Scientist: What is the target, and where is the site?

Colleague: It is a bacterial Zn-ribbon domain-containing OB-fold protein. The site spans its N-terminal helices, several strands and nearby loops.

Scientist: The target sequence is: MITNMNIREILKQKLGCKDEDFDRPMPVPAPWSMPFWDAARKRKLVLKKCTCCGHIDHPPYLYCTSCSEEECEWIEASGKATLYAYAVNVYGVPFAFMEDLPYVLALVDLPEGPRMISNIVGCDPKDLKNGMELKVVFDDVSPEITLPKWKPVSK

The starting 89-residue minibinder is: GPRKFTLWEYATLYNLLGQLANPEKYTIQELKNDVALAQAIAGPEHRRMMAALRELRRLLDDPDGPRFAERFRAATARFERALDEAARQ

Structure prediction before any mutation:
């Protein structure tokens, strides 16, 4: 039964991948997303806003998903969100895939519009409730990569 | 054709499948969360996968409905088949 295997073994069986395919747990920033990554290293969350229609995408795509134009500006997000959905011990980012438990994968809604897939940290998962307020925190997962993650606003 | 999932998206989807395949270990709200996360990753282009996930959500909205456990396992199996199909191309 699939649930009796660890996730790495499942992926080897289903995808034919090998142990070395897991040696690259870090995201590889695309050139058009570099302002997001640069800002994260400075503990700032920025979002890509289309200058033609005002639509805000996350993750940052090369072309606006609403109107297909490339021209954008980067705006600083409030760093606030609300919890839409979460699952405990579900690995959804490459670095966290590597056995740190308990692990919380989440969908969070930003007031700026986008829904972001990320992680919840800094709390007992039993205290989480959908709709709760969250604040961004930044995790230096390597010397080159900082990930935005989310924690409950003061319990 | 539908977009291909990254290794990390497959890892996440198979992890969520593992939870849905053991529904007795989780509350109804936890299972709803799993479905929402899976839907967000799969997206509208993966039509068979999304259909299975929508059925799982409908069942979770009425957990006292007739033959819930049987129907939940069947919809979970359809999600698994769609995910396995995507993994094979």
């Amino acid at each position: 039964m699939i649930t009796n295997m660890n996730i790495r073994e499942i992926l080897k069986q289903k995808l034919g991948c090998k142990d070395e395919d897991f040696d690259r747990p870090m995201p590889v920033p695309a050139p058009w997303s570099m302002p997001f990554w640069d800002a994260a290293r400075k503990r700032k969350l920025v979002l890509k806003k289309c200058t033609c229609c005002g639509h805000i995408d996350h993750p940052p795509y090369l072309y606006c998903t609403s109107c297909s134009e490339e021209e954008c500006e980067w705006i600083e997000a409030s760093g606030k969100a609300t919890l839409y959905a979460y699952a405990v011990n579900v690995y959804g980012v490459p670095f966290a895939f590597m056995e740190d438990l308990p692990y919380v994968l989440a969908l969070v809604d930003l007031p700026e519009g986008p829904r972001m897939i990320s992680n919840i940290v800094g709390c007992d998962p039993k205290d989480l409730k959908n709709g709760m307020e969250l604040k961004v925190v930044f995790d230096d997962v390597s010397p080159e990569i900082t990930l935005p993650k989310w924690k409950p606003v003061s319990k | 054709g539908p977009r291909k999932f990254t290794l990390w998206e497959y890892a996440t989807l198979y992890n969520l499948l593992g939870q849905l395949a053991n529904p007795e270990k989780y509350t109804i709200q936890e299972l709803k969360n799993d479905v929402a996360l899976a839907q967000a990753i799969a997206g509208p282009e993966h039509r068979r996968m999304m259909a299975a996930l929508r059925e799982l959500r409908r069942l979770l909205d009425d957990p006292d409905g007739p033959r819930f456990a049987e129907r939940f396992r069947a919809a979970t199996a359809r999600f698994e088949r769609a995910l396995d199909e995507a993994a094979r191309q």

What are the outcomes based on?

Colleague: All structures and binding outcomes here are computed predictions, not measurements. Each candidate carries replacements in the binder and is compared with the parent sequence, the best design so far.

Scientist: In helix 2, Gln29 grazes target Asn130. What does Gln29Lys do?

Colleague: It is expected to hurt greatly, leaving no reliable binding mode. So slight a contact doesn't explain that.

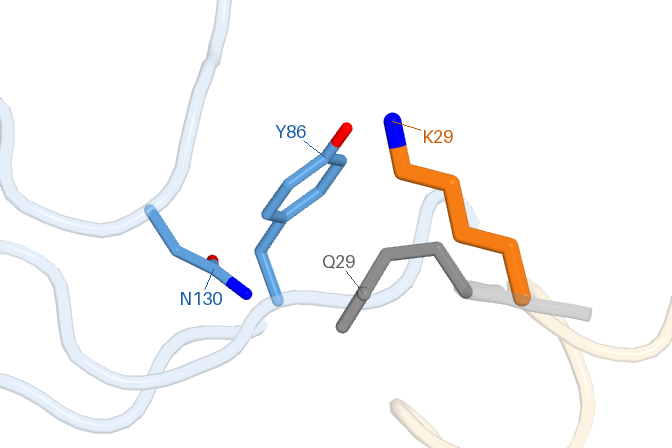
Gln29Lys with target Tyr86 and Asn130, showing the old side chain in gray, the new in orange and target residues in blue. Here and below, any dashes link polar atoms that lie close in one sampled model; only those that persist from model to model count as bonds in the text.

Scientist: Leu7 touches target Asp21 and Phe22, Leu37 sits on the target's strands, and Asp84 pairs with target Lys14. What about Leu7Ile, Leu37Lys and Asp84Gly together?

Colleague: They are expected to hurt badly, and the binder's placement becomes uncertain. Burying a lysine or losing the salt bridge could be responsible.

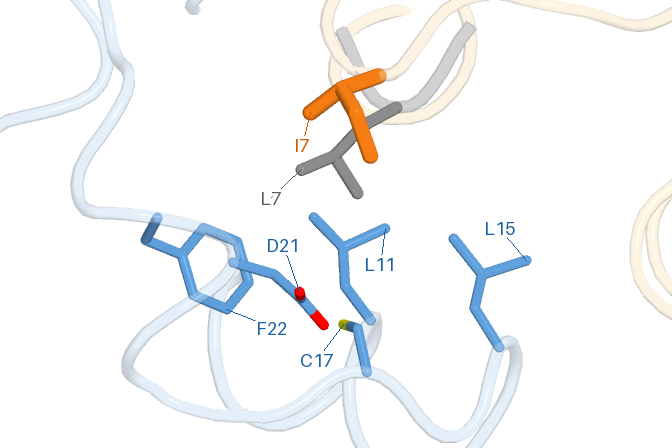
Leu7Ile with target Asp21 and Phe22.

Scientist: Loop residue Asn22 hydrogen-bonds to target Thr3. How does Asn22Met fare?

Colleague: It is expected to hurt severely. No convincing complex forms, perhaps because methionine cannot keep that bond.

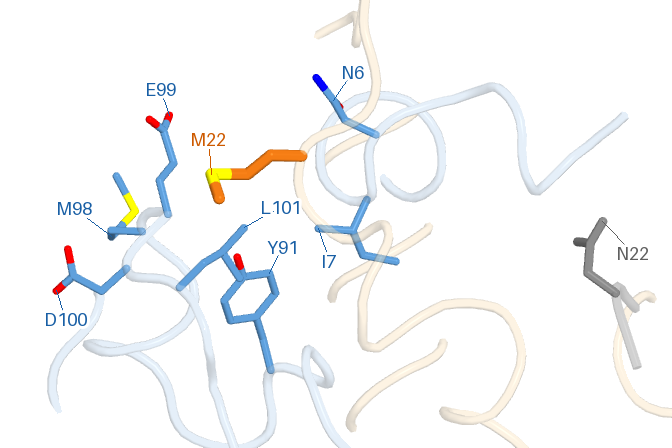
Asn22Met with target Asn6, Ile7 and Tyr91.

Scientist: Consider Tyr14Lys, Asn15Leu and Leu37Arg. Tyr14 touches target Ile2, Ile10 and Lys14, Asn15 meets target Ile7 and Val90, and Leu37 covers the strands.

Colleague: This candidate is expected to hurt greatly, with no dependable fit. Charges on nonpolar surfaces are a plausible cause, though no replacement is isolated.

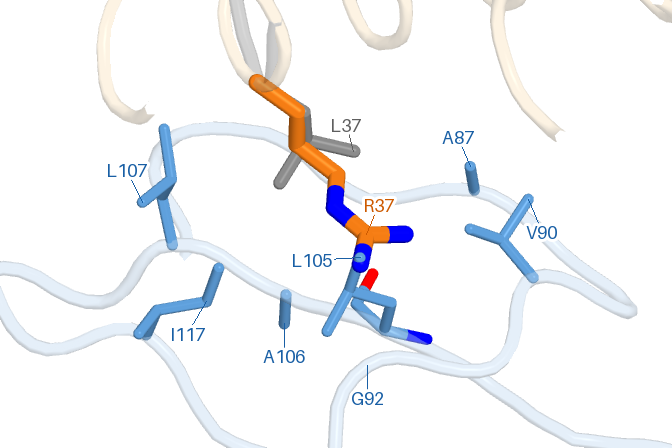
Leu37Arg with target Ala87, Leu105 and Leu107.

Scientist: In helix 1, Ala11 scarcely reaches target Ile7, Leu11 and Tyr91. And Ala11Glu?

Colleague: That is expected to help, and it enters the parent sequence. Glutamate lies against target Leu11, Phe22 and Tyr91 and forms a salt bridge with target Arg8. Its reach and charge probably both contribute.

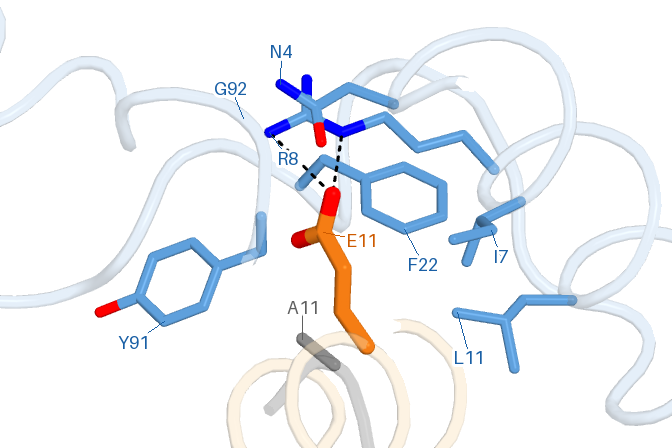
Ala11Glu with target Arg8, Leu11 and Tyr91.

Scientist: Further along helix 1, Gln19 now just brushes target Val90. What about Gln19Arg?

Colleague: Little change is expected, so the parent sequence stays. Arginine only skims target Ala87 and Val88, apparently adding little.

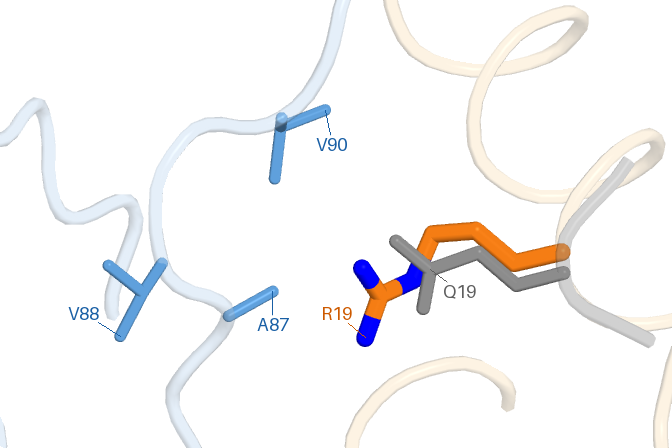
Gln19Arg with target Ala87, Val88 and Val90.

Scientist: Glu11 pairs with target Arg8. What if Glu11Lys reverses its charge?

Colleague: The reversal is expected to hurt. Lysine keeps only the contact with target Leu11, and Arg8 probably repels it.

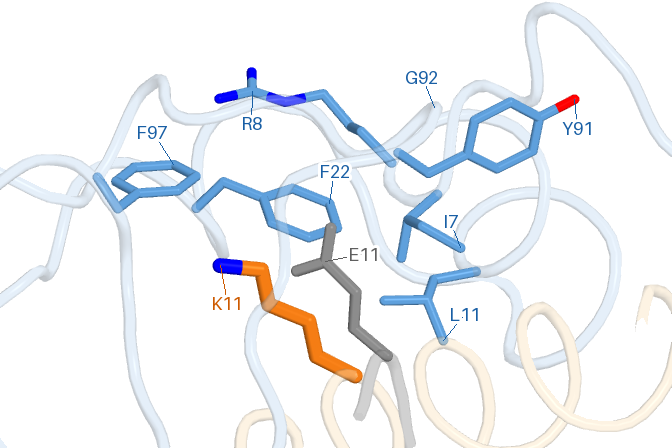
Glu11Lys with target Arg8 and Leu11.

Scientist: Back at Gln19, on the edge of target Val90, what does Gln19Met do?

Colleague: It is expected to hurt sharply, leaving the complex uncertain. Glutamine's marginal contact offers no explanation.

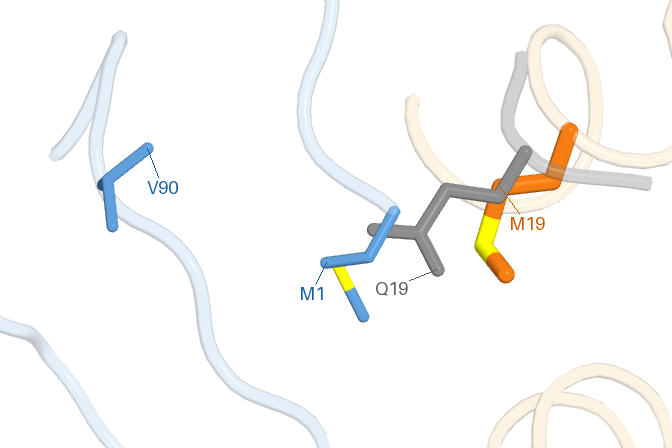
Gln19Met with target Met1 and Val90.

Scientist: Leu37, in helix 2, rests on target Tyr86, Ala87, Leu105, Ala106 and Leu107. How about Leu37Trp?

Colleague: Tryptophan is expected to hurt greatly, with no settled binding mode. Although hydrophobic, its double ring is probably too large for the space leucine fills.

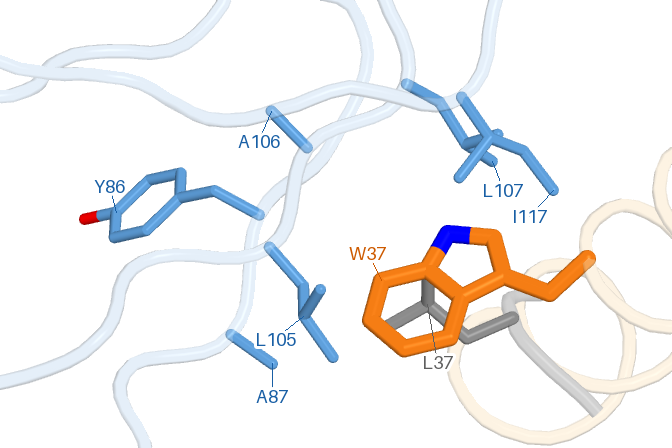
Leu37Trp with target Tyr86, Leu105 and Leu107.

Scientist: And Gln19Phe, where glutamine grazes target Val90?

Colleague: It is expected to make little difference and isn't kept. The ring makes fuller contact with Val90, so added contact alone seems insufficient here.

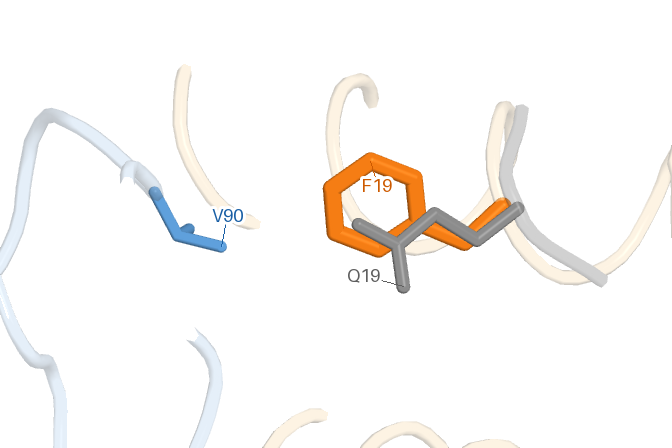
Gln19Phe with target Val90.

Scientist: Thr12, in helix 1, lies against target Tyr91. What happens with Thr12Ile?

Colleague: It is expected to hurt severely, and no clear placement emerges. Threonine hydrogen-bonds to the Tyr91 backbone in the starting design, so its small, polar side chain may suit this loop better than isoleucine.

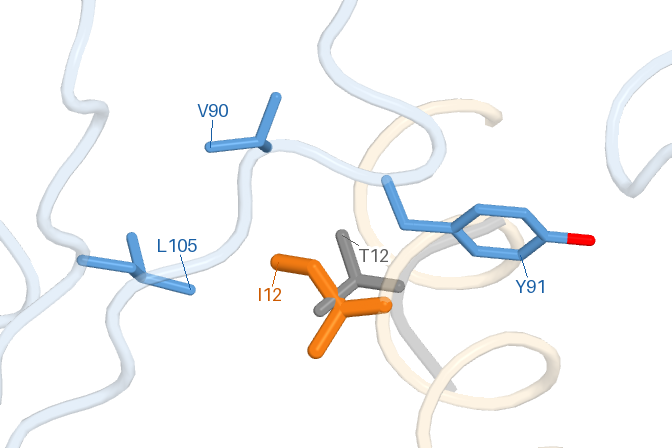
Thr12Ile with target Val90 and Tyr91.

Scientist: Arg57, in helix 3, has no lasting contact with the target. What of Arg57Glu?

Colleague: It is expected to help and is carried forward. Glu57 makes no lasting contact either, but binder Trp8 gains target Arg8 and Gly92 while losing Tyr91, and binder Glu9 reaches target Val93. The effect may be indirect, through overall charge or helix positioning.

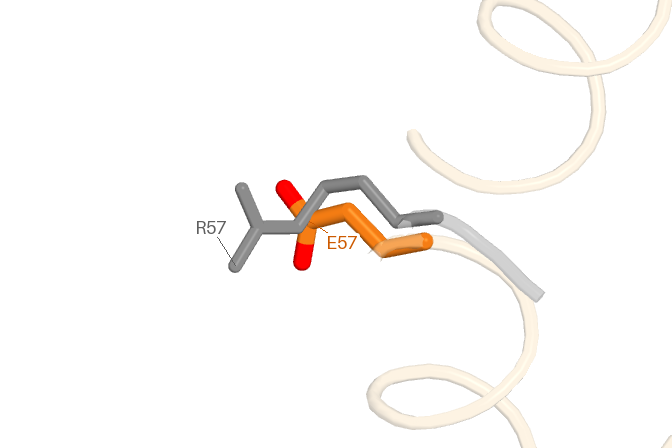
Arg57Glu, with no target residue close enough to draw.

Scientist: Trp8, in helix 1, now touches target Arg8, Phe22 and Gly92. How does Trp8Asp do?

Colleague: It is expected to hurt, even though aspartate forms a salt bridge with target Arg24 and a hydrogen bond with target Tyr91. These may not repay the loss of a broad aromatic surface, and binder Glu11, Gln29 and Asn33 also lose contacts.

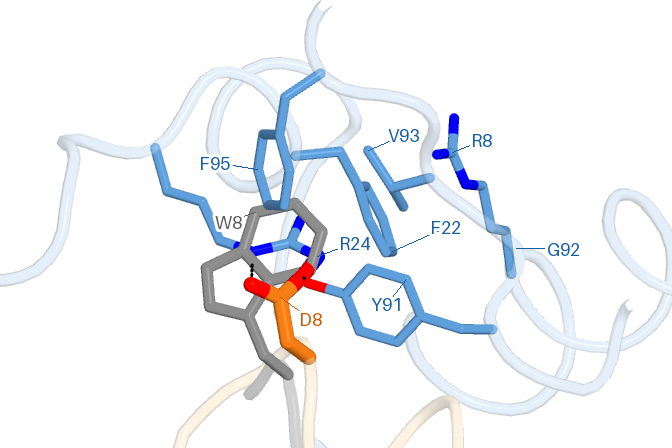
Trp8Asp with target Phe22, Arg24 and Tyr91.

Scientist: Its neighbor Leu7 leans on target Asp21 and Phe22. What about Leu7Ile alone?

Colleague: No real change is expected, and leucine stays. The similarly sized isoleucine keeps both contacts, which suggests that Leu37Lys or Asp84Gly caused the earlier combination's setback, though the parent sequence differs.

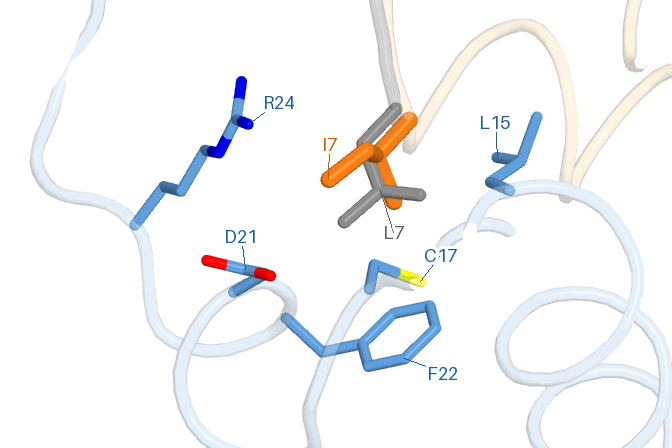
Leu7Ile with target Cys17, Asp21 and Phe22.

Scientist: Take Trp8Gln, Glu9Val and Glu11Trp. Between them, the old residues touch target Leu11, Phe22 and the Tyr91 to Val93 loop, and pair with target Arg8.

Colleague: Together they are expected to hurt greatly, giving no trustworthy complex. Losing both the ring at position 8 and the salt bridge is a likely reason, but the effects can't be separated.

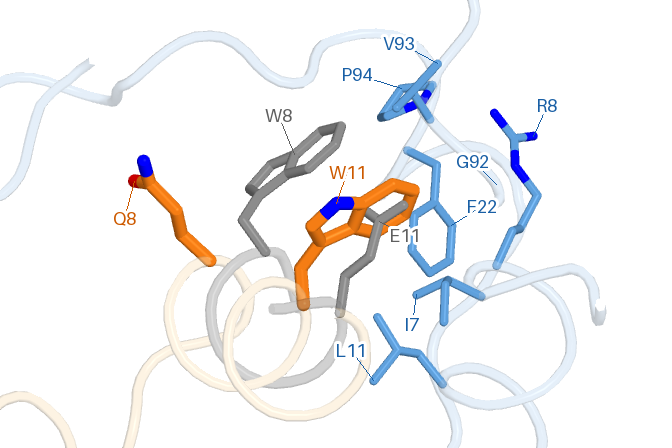
Glu11Trp and Trp8Gln with target Arg8, Leu11 and Phe22.

Scientist: Tyr10 touches target Leu15, Glu11 pairs with target Arg8, and Gln19 skims target Val88 and Val90. What do Tyr10Phe, Glu11Asp and Gln19Asp do?

Colleague: The set is expected to hurt. Phe10 keeps its contact, Asp11 loses the salt bridge, and Asp19 has no stable partner. Aspartate at position 11 may be too short to reach Arg8, though the other replacements could contribute.

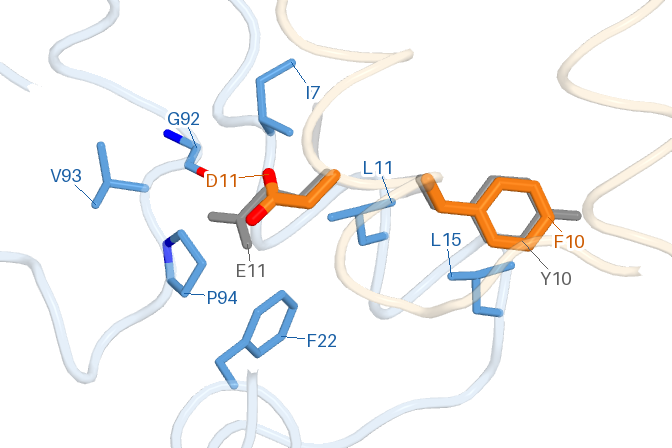
Glu11Asp and Tyr10Phe with target Leu11, Leu15 and Gly92.

Scientist: What about Leu16Tyr, Gln29Arg and Asn33Phe? Leu16 meets target Val90, Gln29 meets target Asn130, and Asn33 hydrogen-bonds to target Asn130 and the Tyr86 backbone.

Colleague: They are expected to hurt badly, leaving the binder without a clear position. All add bulk, and phenylalanine cannot make asparagine's side-chain hydrogen bonds, so crowding or lost bonds could explain it.

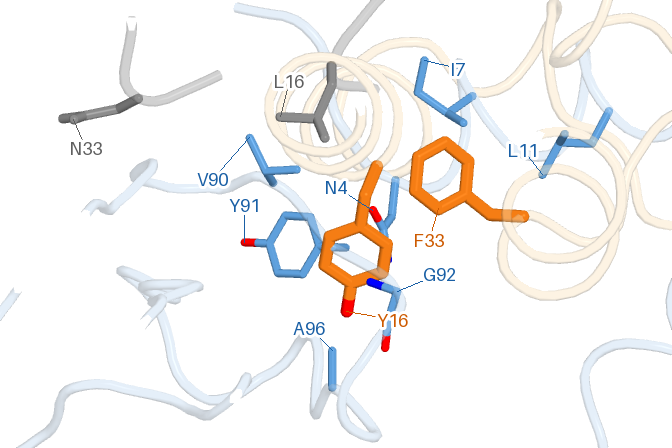
Asn33Phe and Leu16Tyr with target Ile7, Val90 and Tyr91.

Scientist: And Gln19Arg, Ala21Glu and Arg73Ala? Gln19 brushes target Val88 and Val90, while Ala21 in helix 1 and Arg73 in helix 4 have no consistent target contact.

Colleague: This combination is expected to help, and all three are kept. Arg19 rests on target Val90, while Glu21 meets target Met1 and Ile2 and hydrogen-bonds to the Ile2 backbone. Ala73 stays off the interface. Since Gln19Arg alone changes little in an earlier parent sequence, Glu21 is a plausible contributor, but no candidate isolates it.

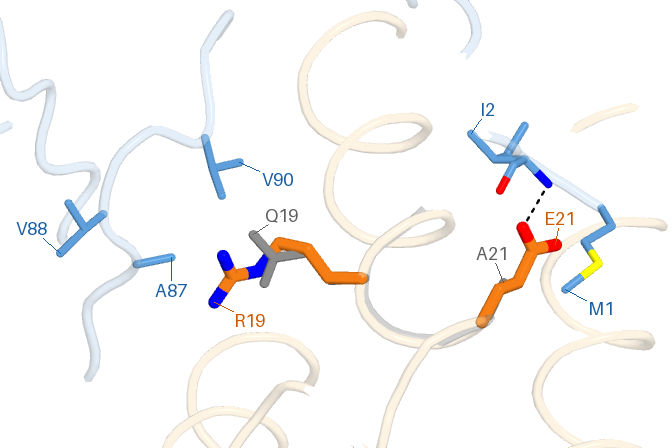
Gln19Arg and Ala21Glu with target Met1, Ile2 and Val90.

Scientist: Which design is best overall?

Colleague: That candidate, carrying Ala11Glu, Gln19Arg, Ala21Glu, Arg57Glu and Arg73Ala, is predicted to be far better than the start. Its sequence is: GPRKFTLWEYETLYNLLGRLENPEKYTIQELKNDVALAQAIAGPEHRRMMAALRELERLLDDPDGPRFAERFAAATARFERALDEAARQ

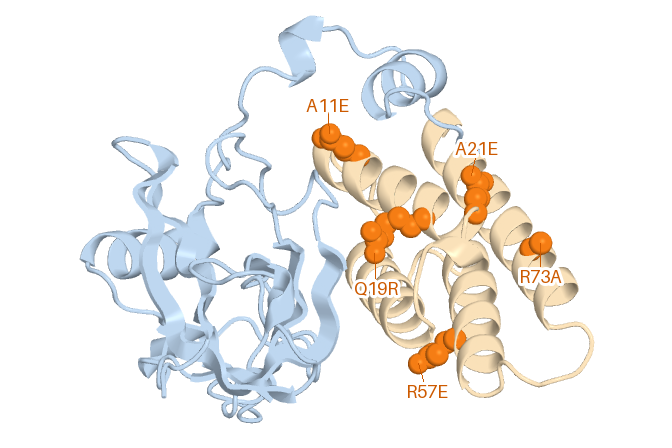
The final complex, with the target pale blue, the binder pale orange and side chains that differ from the start as orange spheres.

Scientist: So what does this target want from a binder?

Colleague: The predictions favor an interface carried by helices 1 and 2. In helix 1, that means leucine or isoleucine at 7 and tryptophan at 8 against target Phe22, glutamate at 11 to reach target Arg8, and threonine at 12 beside the target's Tyr91 loop. In helix 2, they favor leucine at 37 on the target's strands, and the best design retains Asn33 with its hydrogen bonds. Away from the interface they prefer glutamate to arginine at 57, and glutamate at 21 may help at the target's N-terminus.

They argue against lysine at 11 or 29, aspartate at 8, isoleucine at 12, methionine at 19 or 22, and a bulky ring, or probably a positive charge, at 37.